# Reading a nanobody interface one mutant at a time

The starting design is a 115-residue nanobody (VHH) with no reliably predicted position on its target, a bacterial UPF0033 domain-containing protein.

Target sequence: MKEAKTDYTIDYFLNLEGEPCPFPAMKTVDAYDDMKDGEVIEIISDCPQSINNIPVDAKNRHHEILLVEQNGPTFRYVIRK

Starting nanobody: QVQLQESGGGLVQAGGSLRLSCAVSGIASNGYTAYWYRQAPGKQRELVAIIDRAGNLTYADSAKGRFTISRDNTKNTVYLQMDNLKPEDTAVYYCNALGYARNYWGQGTQVTVSS

Folding the sequences together gives this model.
Amino acid sequence: MKEAKTDYTIDYFLNLEGEPCPFPAMKTVDAYDDMKDGEVIEIISDCPQSINNIPVDAKNRHHEILLVEQNGPTFRYVIRK
Amino acid sequence: QVQLQESGGGLVQAGGSLRLSCAVSGIASNGYTAYWYRQAPGKQRELVAIIDRAGNLTYADSAKGRFTISRDNTKNTVYLQMDNLKPEDTAVYYCNALGYARNYWGQGTQVTVSS
Repeated sequence: MKEAKTDYTIDYFLNLEGEPCPFPAMKTVDAYDDMKDGEVIEIISDCPQSINNIPVDAKNRHHEILLVEQNGPTFRYVIRK
Repeated sequence: QVQLQESGGGLVQAGGSLRLSCAVSGIASNGYTAYWYRQAPGKQRELVAIIDRAGNLTYADSAKGRFTISRDNTKNTVYLQMDNLKPEDTAVYYCNALGYARNYWGQGTQVTVSS
């Protein structure tokens, strides 16, 4: 998952490390409601289930996934609304 | 600047009650979903209760029937009323707010329930 688009700036940073599943995915969805179209959010999660939920939720909402990255137990997502 | 300040923790005997408060500043009362979490020593942080921006309430199974989350929009303060406390409720309780795509945490307040 290193085929990342790199021509964007991060508008929001949502650090959800330490939060149990499924709250990282739920909080990410809630965050989209506060964003304008075209804005970019970075999400950090160490909930293993987030890899199955955050990208799927973004695709279902027609948001653009710019990066999905795993670094040890931590997942990093960059998503454009 | 958004700040969350918890208060109301302490030592209480089993069967007793405590009311936790989370004073929120820097964000309007209708601009965030509020959460109470708790973490006991050696355990993962777990959800206790949620109050969303519309006022809908969600409780973890361990809290149902004993704990009540509420919000005072005039004071921009979120409460957790805890009744019929048990030793297993002993934990640090954290106030958490998600608003404007940002996640804010308080520093936590200790609740200790003695048998």

Structures and effects here are computed, not measured, with each effect drawn from a comparison of modelled interfaces. Every mutant is made from and judged against the parent sequence, the best design so far. Numbering is sequential along each chain, not an antibody scheme, and residues belong to the nanobody unless assigned to the target.

## The binding loops

Problem. Tyr100 and Arg102 in CDR3 have no defined partners. What does Y100F/R102D do?

Solution. Removing a hydroxyl and reversing a charge is computed to be unfavorable. The placement remains uncertain, so contacts offer no explanation.

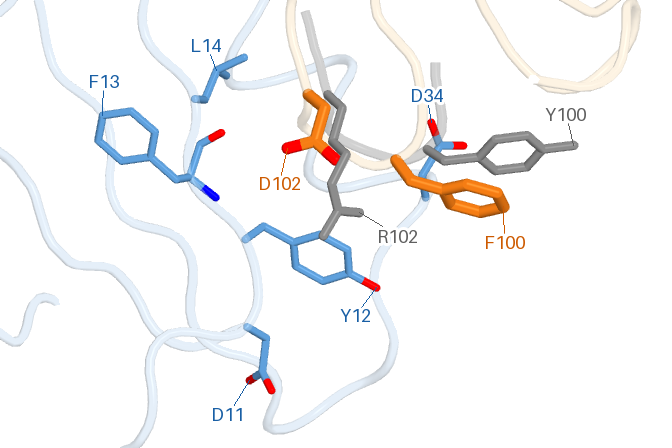
Y100F/R102D near target Tyr12, Phe13, Leu14 and Asp34, with old side chains gray, new ones orange and target residues blue. Here and below, any dashes link polar atoms that lie close in one sampled model; a bond that most other predictions lack is treated as absent in the text.

Problem. Tyr35 in CDR1 and Arg53 in CDR2 also lack known contacts. How does Y35A/R53I fare?

Solution. It is computed to be unfavorable. An aromatic ring and a positive charge disappear together, and without a dependable pose neither loss can be blamed.

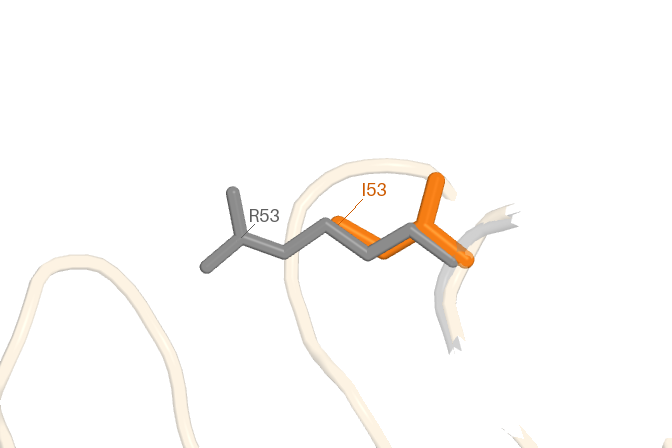
R53I, with the old binder laid onto the new pose and no target residue close enough to draw.

Problem. Ala101 in CDR3 has no established partner. What follows from A101T?

Solution. The computed effect is unfavorable. Threonine adds a branch and a hydroxyl, but the nanobody still finds no settled position.

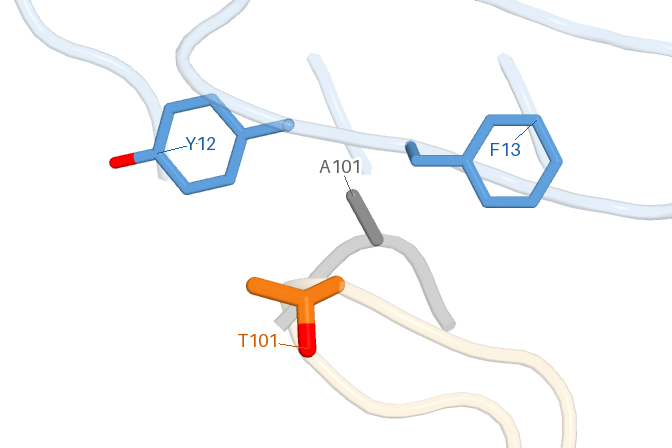
A101T near target Tyr12 and Phe13, with the old binder laid onto the new pose.

Problem. With Tyr35 and Arg53 still unplaced, what does Y35R/R53S do?

Solution. Moving the positive charge from CDR2 to CDR1 is computed to be unfavorable, and no trustworthy contacts emerge.

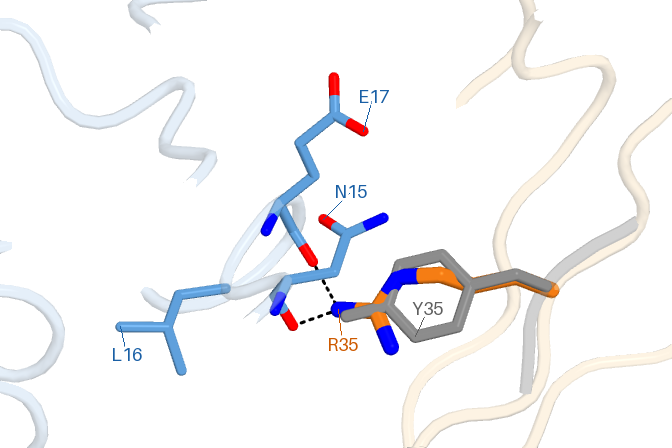
Y35R near target Asn15, Leu16 and Glu17, with the old binder laid onto the new pose.

Problem. Asn96, at the base of CDR3, has no known partner, like Ala101. What about N96R/A101P?

Solution. This pair is also computed to be unfavorable. Arginine adds bulk and charge while proline restricts the backbone, but the unresolved pose leaves the cause open.

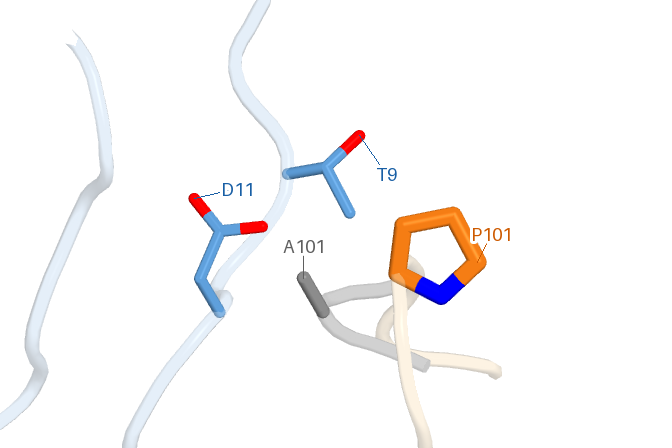
A101P near target Thr9 and Asp11, with the old binder laid onto the new pose.

Problem. Y35V/N96G shrinks two side chains with undefined contacts. What is the effect?

Solution. The mutant is computed to be unfavorable and remains unplaced. The starting design stays the parent sequence.

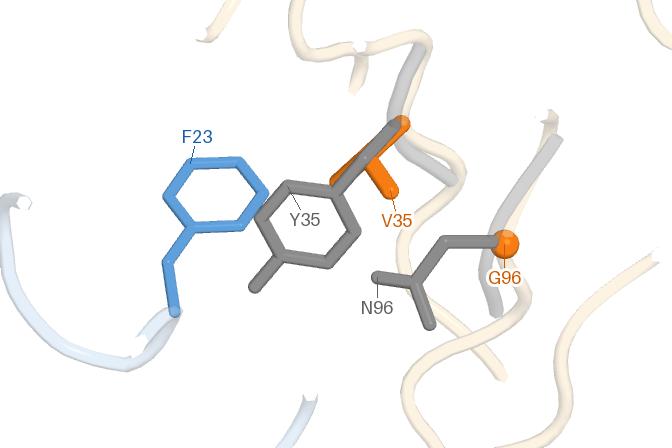
Y35V/N96G near target Phe23, with the old binder laid onto the new pose.

## CDR1 and CDR2

Problem. Ala34 in CDR1 and Ala54 in CDR2 have no assigned contacts. How does A34V/A54G compare?

Solution. It is computed to be favorable and becomes the parent sequence. The nanobody now takes a defined pose, although neither Val34 nor Gly54 consistently touches the target. One or both may act indirectly on loop shape.

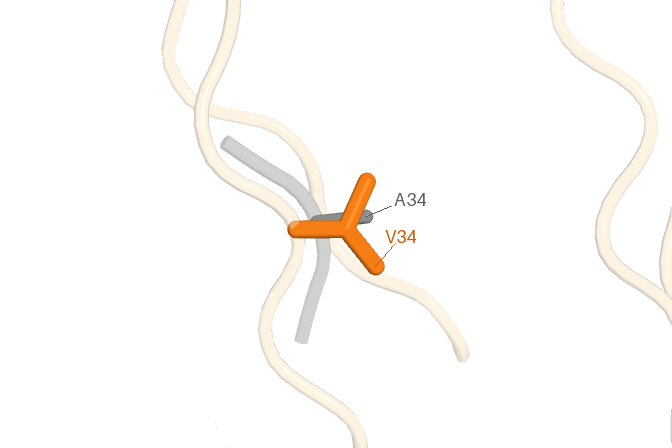
A34V, with no target residue close enough to draw.

Problem. In this pose, Tyr35 rests against target Lys27. What does Y35W do?

Solution. The substitution is computed to be favorable and is carried forward. Trp35 keeps the contact with target Lys27 and adds Phe23 and Met26. Its broader ring probably covers more of this helix's nonpolar surface.

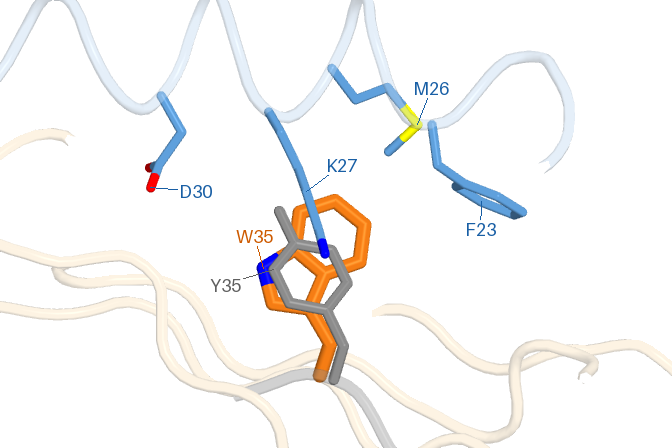
Y35W beside target Phe23, Met26, Lys27 and Asp30.

## CDR3 and the charged contacts

Problem. Ala101 lies against target Tyr12, and its backbone hydrogen-bonds to target Asp34. What happens with A101M?

Solution. It is computed to be strongly unfavorable, and the defined pose is lost. Methionine may be too large here, which would also fit the earlier threonine and proline results, though those come from unplaced designs.

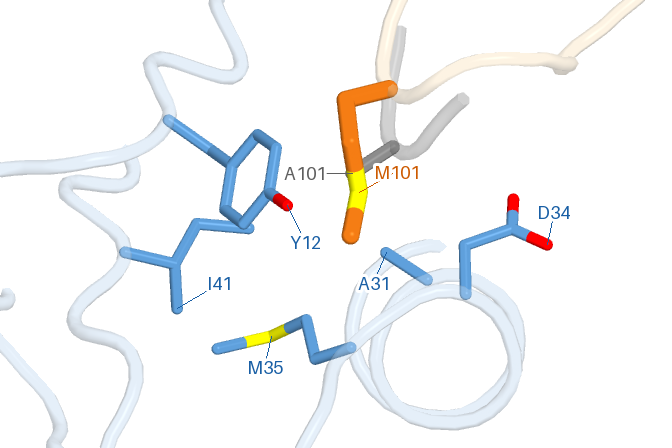
A101M among target Tyr12, Ala31, Asp34, Met35 and Ile41.

Problem. Arg53 forms salt bridges with target Asp30 and Asp34 and hydrogen-bonds to the backbone of that Asp30. Asn103 hydrogen-bonds to target Glu19 and Lys27. What does R53H/N103D do?

Solution. The computed effect is strongly unfavorable, with no reliable placement left. Histidine is shorter than arginine and mostly uncharged, while aspartate could repel target Glu19. Either change might be responsible.

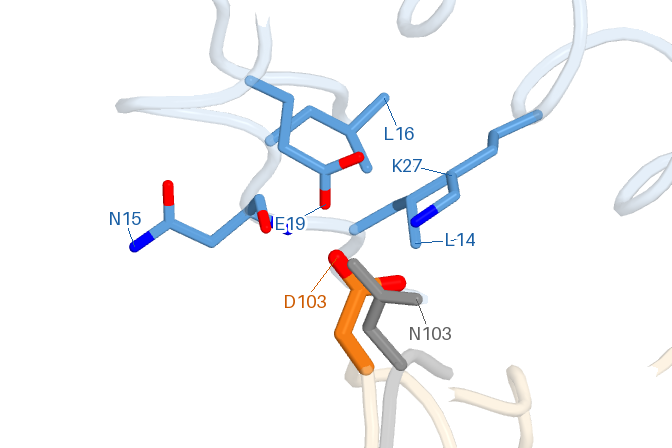
N103D laid onto the earlier pose, near target Leu16, Glu19 and Lys27.

Problem. What if Asn103, the partner of target Glu19 and Lys27, changes alone through N103W?

Solution. This too is computed to be strongly unfavorable, and the pose dissolves. Asparagine's small amide can donate a hydrogen bond to glutamate and accept one from lysine. Neither tryptophan nor aspartate can do both, which may explain the two results.

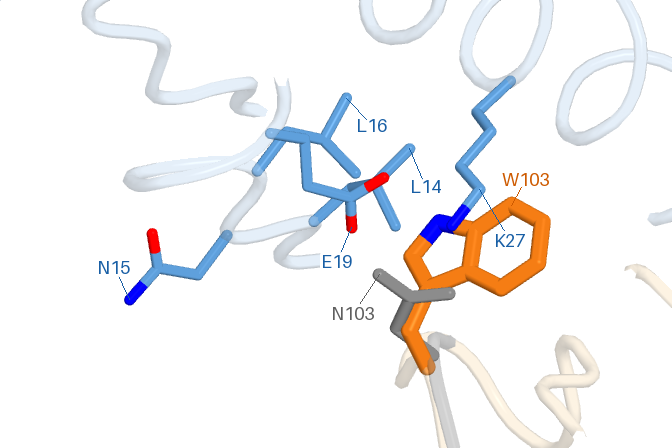
N103W laid onto the earlier pose, near target Leu16, Glu19 and Lys27.

Problem. Trp35 covers target Phe23, Met26 and Lys27, while Tyr100 bonds to target Asp34 through its backbone. How does W35Y/Y100L fare?

Solution. It is computed to be about neutral, so the parent sequence stands. Tyr35 reaches only target Lys27, and Leu100 keeps the backbone hydrogen bond. Since tryptophan earlier outdid tyrosine at 35, leucine may offset a loss, but it is not tested alone.

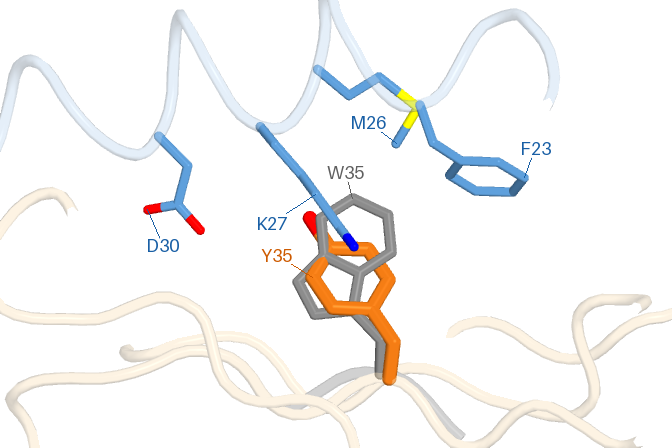
W35Y beside target Phe23, Met26, Lys27 and Asp30.

Problem. Arg102 only grazes target Phe13 and Leu14. What does R102T change?

Solution. The computed effect is essentially neutral, and the substitution is not kept. Thr102 brushes target Leu14, and Ala101 gains contact with target Ala31. Position 102 seems peripheral in this pose.

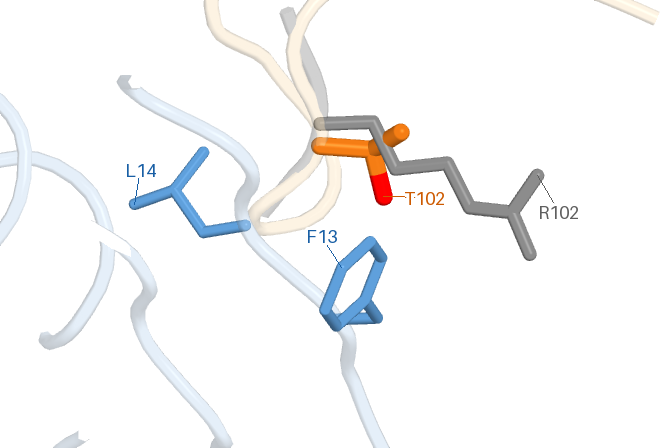
R102T near target Phe13 and Leu14.

## Loop positions around the target helix

Problem. Asn30 in CDR1 makes no lasting contact, while Leu98 in CDR3 sits against target Leu14, Lys27, Asp30 and Ala31. What does N30S/L98F do?

Solution. The pair is computed to be favorable and becomes the parent sequence. Ser30 makes no lasting contact either, and Phe98 retains all of leucine's partners except target Ala31. Tyr37, Tyr100 and Trp105 gain packing against target Pro20, Asp34 and Glu19, respectively. Hydrogen bonds are lost from Thr33 to target Asp30, Tyr37 to target Lys27, and the Ala101 backbone to target Asp34. The larger ring may reseat the interface, though a contribution from Ser30 cannot be excluded.

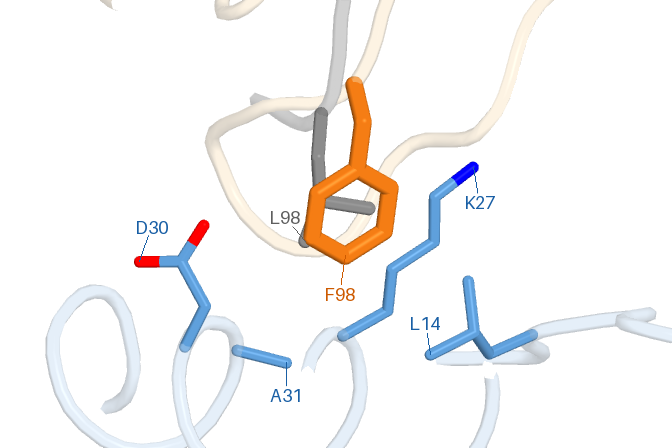
L98F among target Leu14, Lys27, Asp30 and Ala31.

Problem. Asn56 in CDR2 has no steady partner, while Tyr100 both leans on target Asp34 and bonds to it through the backbone. What about N56G/Y100L?

Solution. It is computed to be strongly unfavorable. Leu100 keeps only the hydrogen bond, Gly56 has no steady partner, and Tyr37 loses target Pro20. These modest changes do not explain so large an effect, although glycine might loosen CDR2.

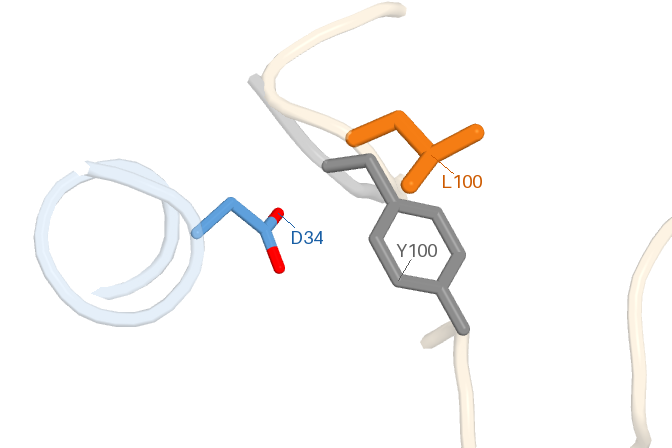
Y100L, from N56G/Y100L, beside target Asp34.

Problem. Thr33 in CDR1 now lacks a steady contact, and Tyr100 still packs against and bonds to target Asp34. How does T33S/Y100L compare?

Solution. This mutant is computed to be favorable and becomes the parent sequence. Ser33 has no steady contact, and Leu100 again keeps just the backbone bond. The gains lie elsewhere: Tyr37 packs against target Glu19 and Phe23, and Asn96 hydrogen-bonds to target Glu19. Y100L has now appeared in neutral, unfavorable and favorable mutants, so its context apparently matters, and neither substitution earns sole credit.

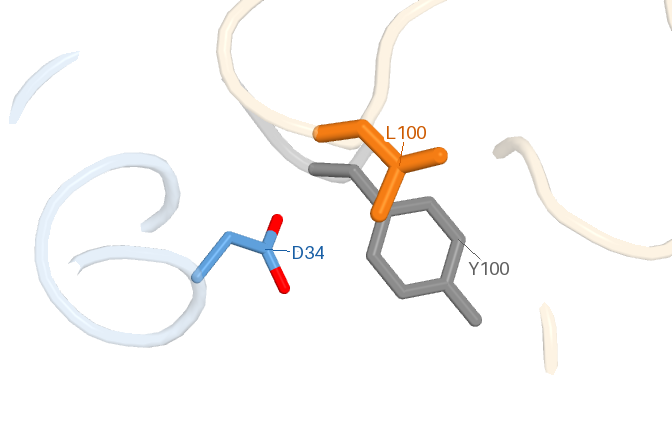
Y100L, from T33S/Y100L, beside target Asp34.

Problem. Trp35 lies against target Phe23 and Lys27, and Arg53 pairs with target Asp30 and Asp34. What does W35I/R53L do?

Solution. The computed effect is strongly unfavorable, and the nanobody loses its defined placement. Isoleucine offers less surface than tryptophan, and leucine cannot form salt bridges. Both losses plausibly matter, but they cannot be separated.

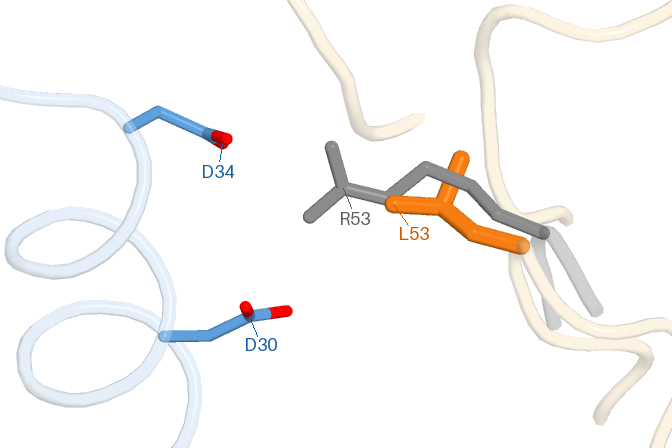
R53L laid onto the earlier pose, near target Asp30 and Asp34.

## What the target wants

The best design carries N30S/T33S/A34V/Y35W/A54G/L98F/Y100L. It is computed to be far more favorable than the start and has a confidently predicted interface.

Final nanobody: QVQLQESGGGLVQAGGSLRLSCAVSGIASSGYSVWWYRQAPGKQRELVAIIDRGGNLTYADSAKGRFTISRDNTKNTVYLQMDNLKPEDTAVYYCNAFGLARNYWGQGTQVTVSS

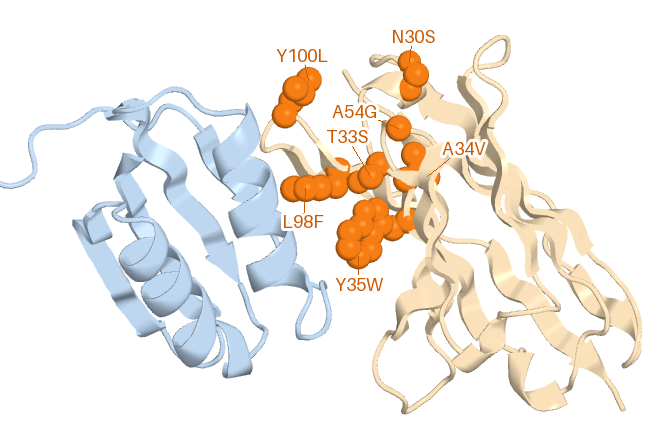
The final complex, with the target pale blue, the nanobody pale orange and side chains that differ from the start as orange spheres.

The predictions favor broad nonpolar side chains along the target's helix. Trp35 covers target Phe23 and Lys27, and Phe98 meets target Leu14, Lys27 and Asp30. The framework contributes too: Tyr37 and Leu47 touch target Phe23, Tyr37 and Trp105 lie against target Glu19, and Arg45 hydrogen-bonds to the backbone of target Gly18.

The target's charges appear to need matched partners. The predictions favor a long, positive Arg53 for target Asp30 and Asp34, and small neutral amides, Asn96 and Asn103, for target Glu19 and Lys27. Every mutant replacing one of these three fares worse, although only Asn103 is changed alone.

Position 101 is best kept small beside target Tyr12. Position 100 bonds to target Asp34 through its backbone with either tyrosine or leucine, and position 102 tolerates threonine. The predictions argue against bulk at 101 or 103 and, less directly, against losing the ring at 35 or the charge at 53. Residues without steady contacts also deserve care, since the pose first appears with substitutions at two such positions, 34 and 54.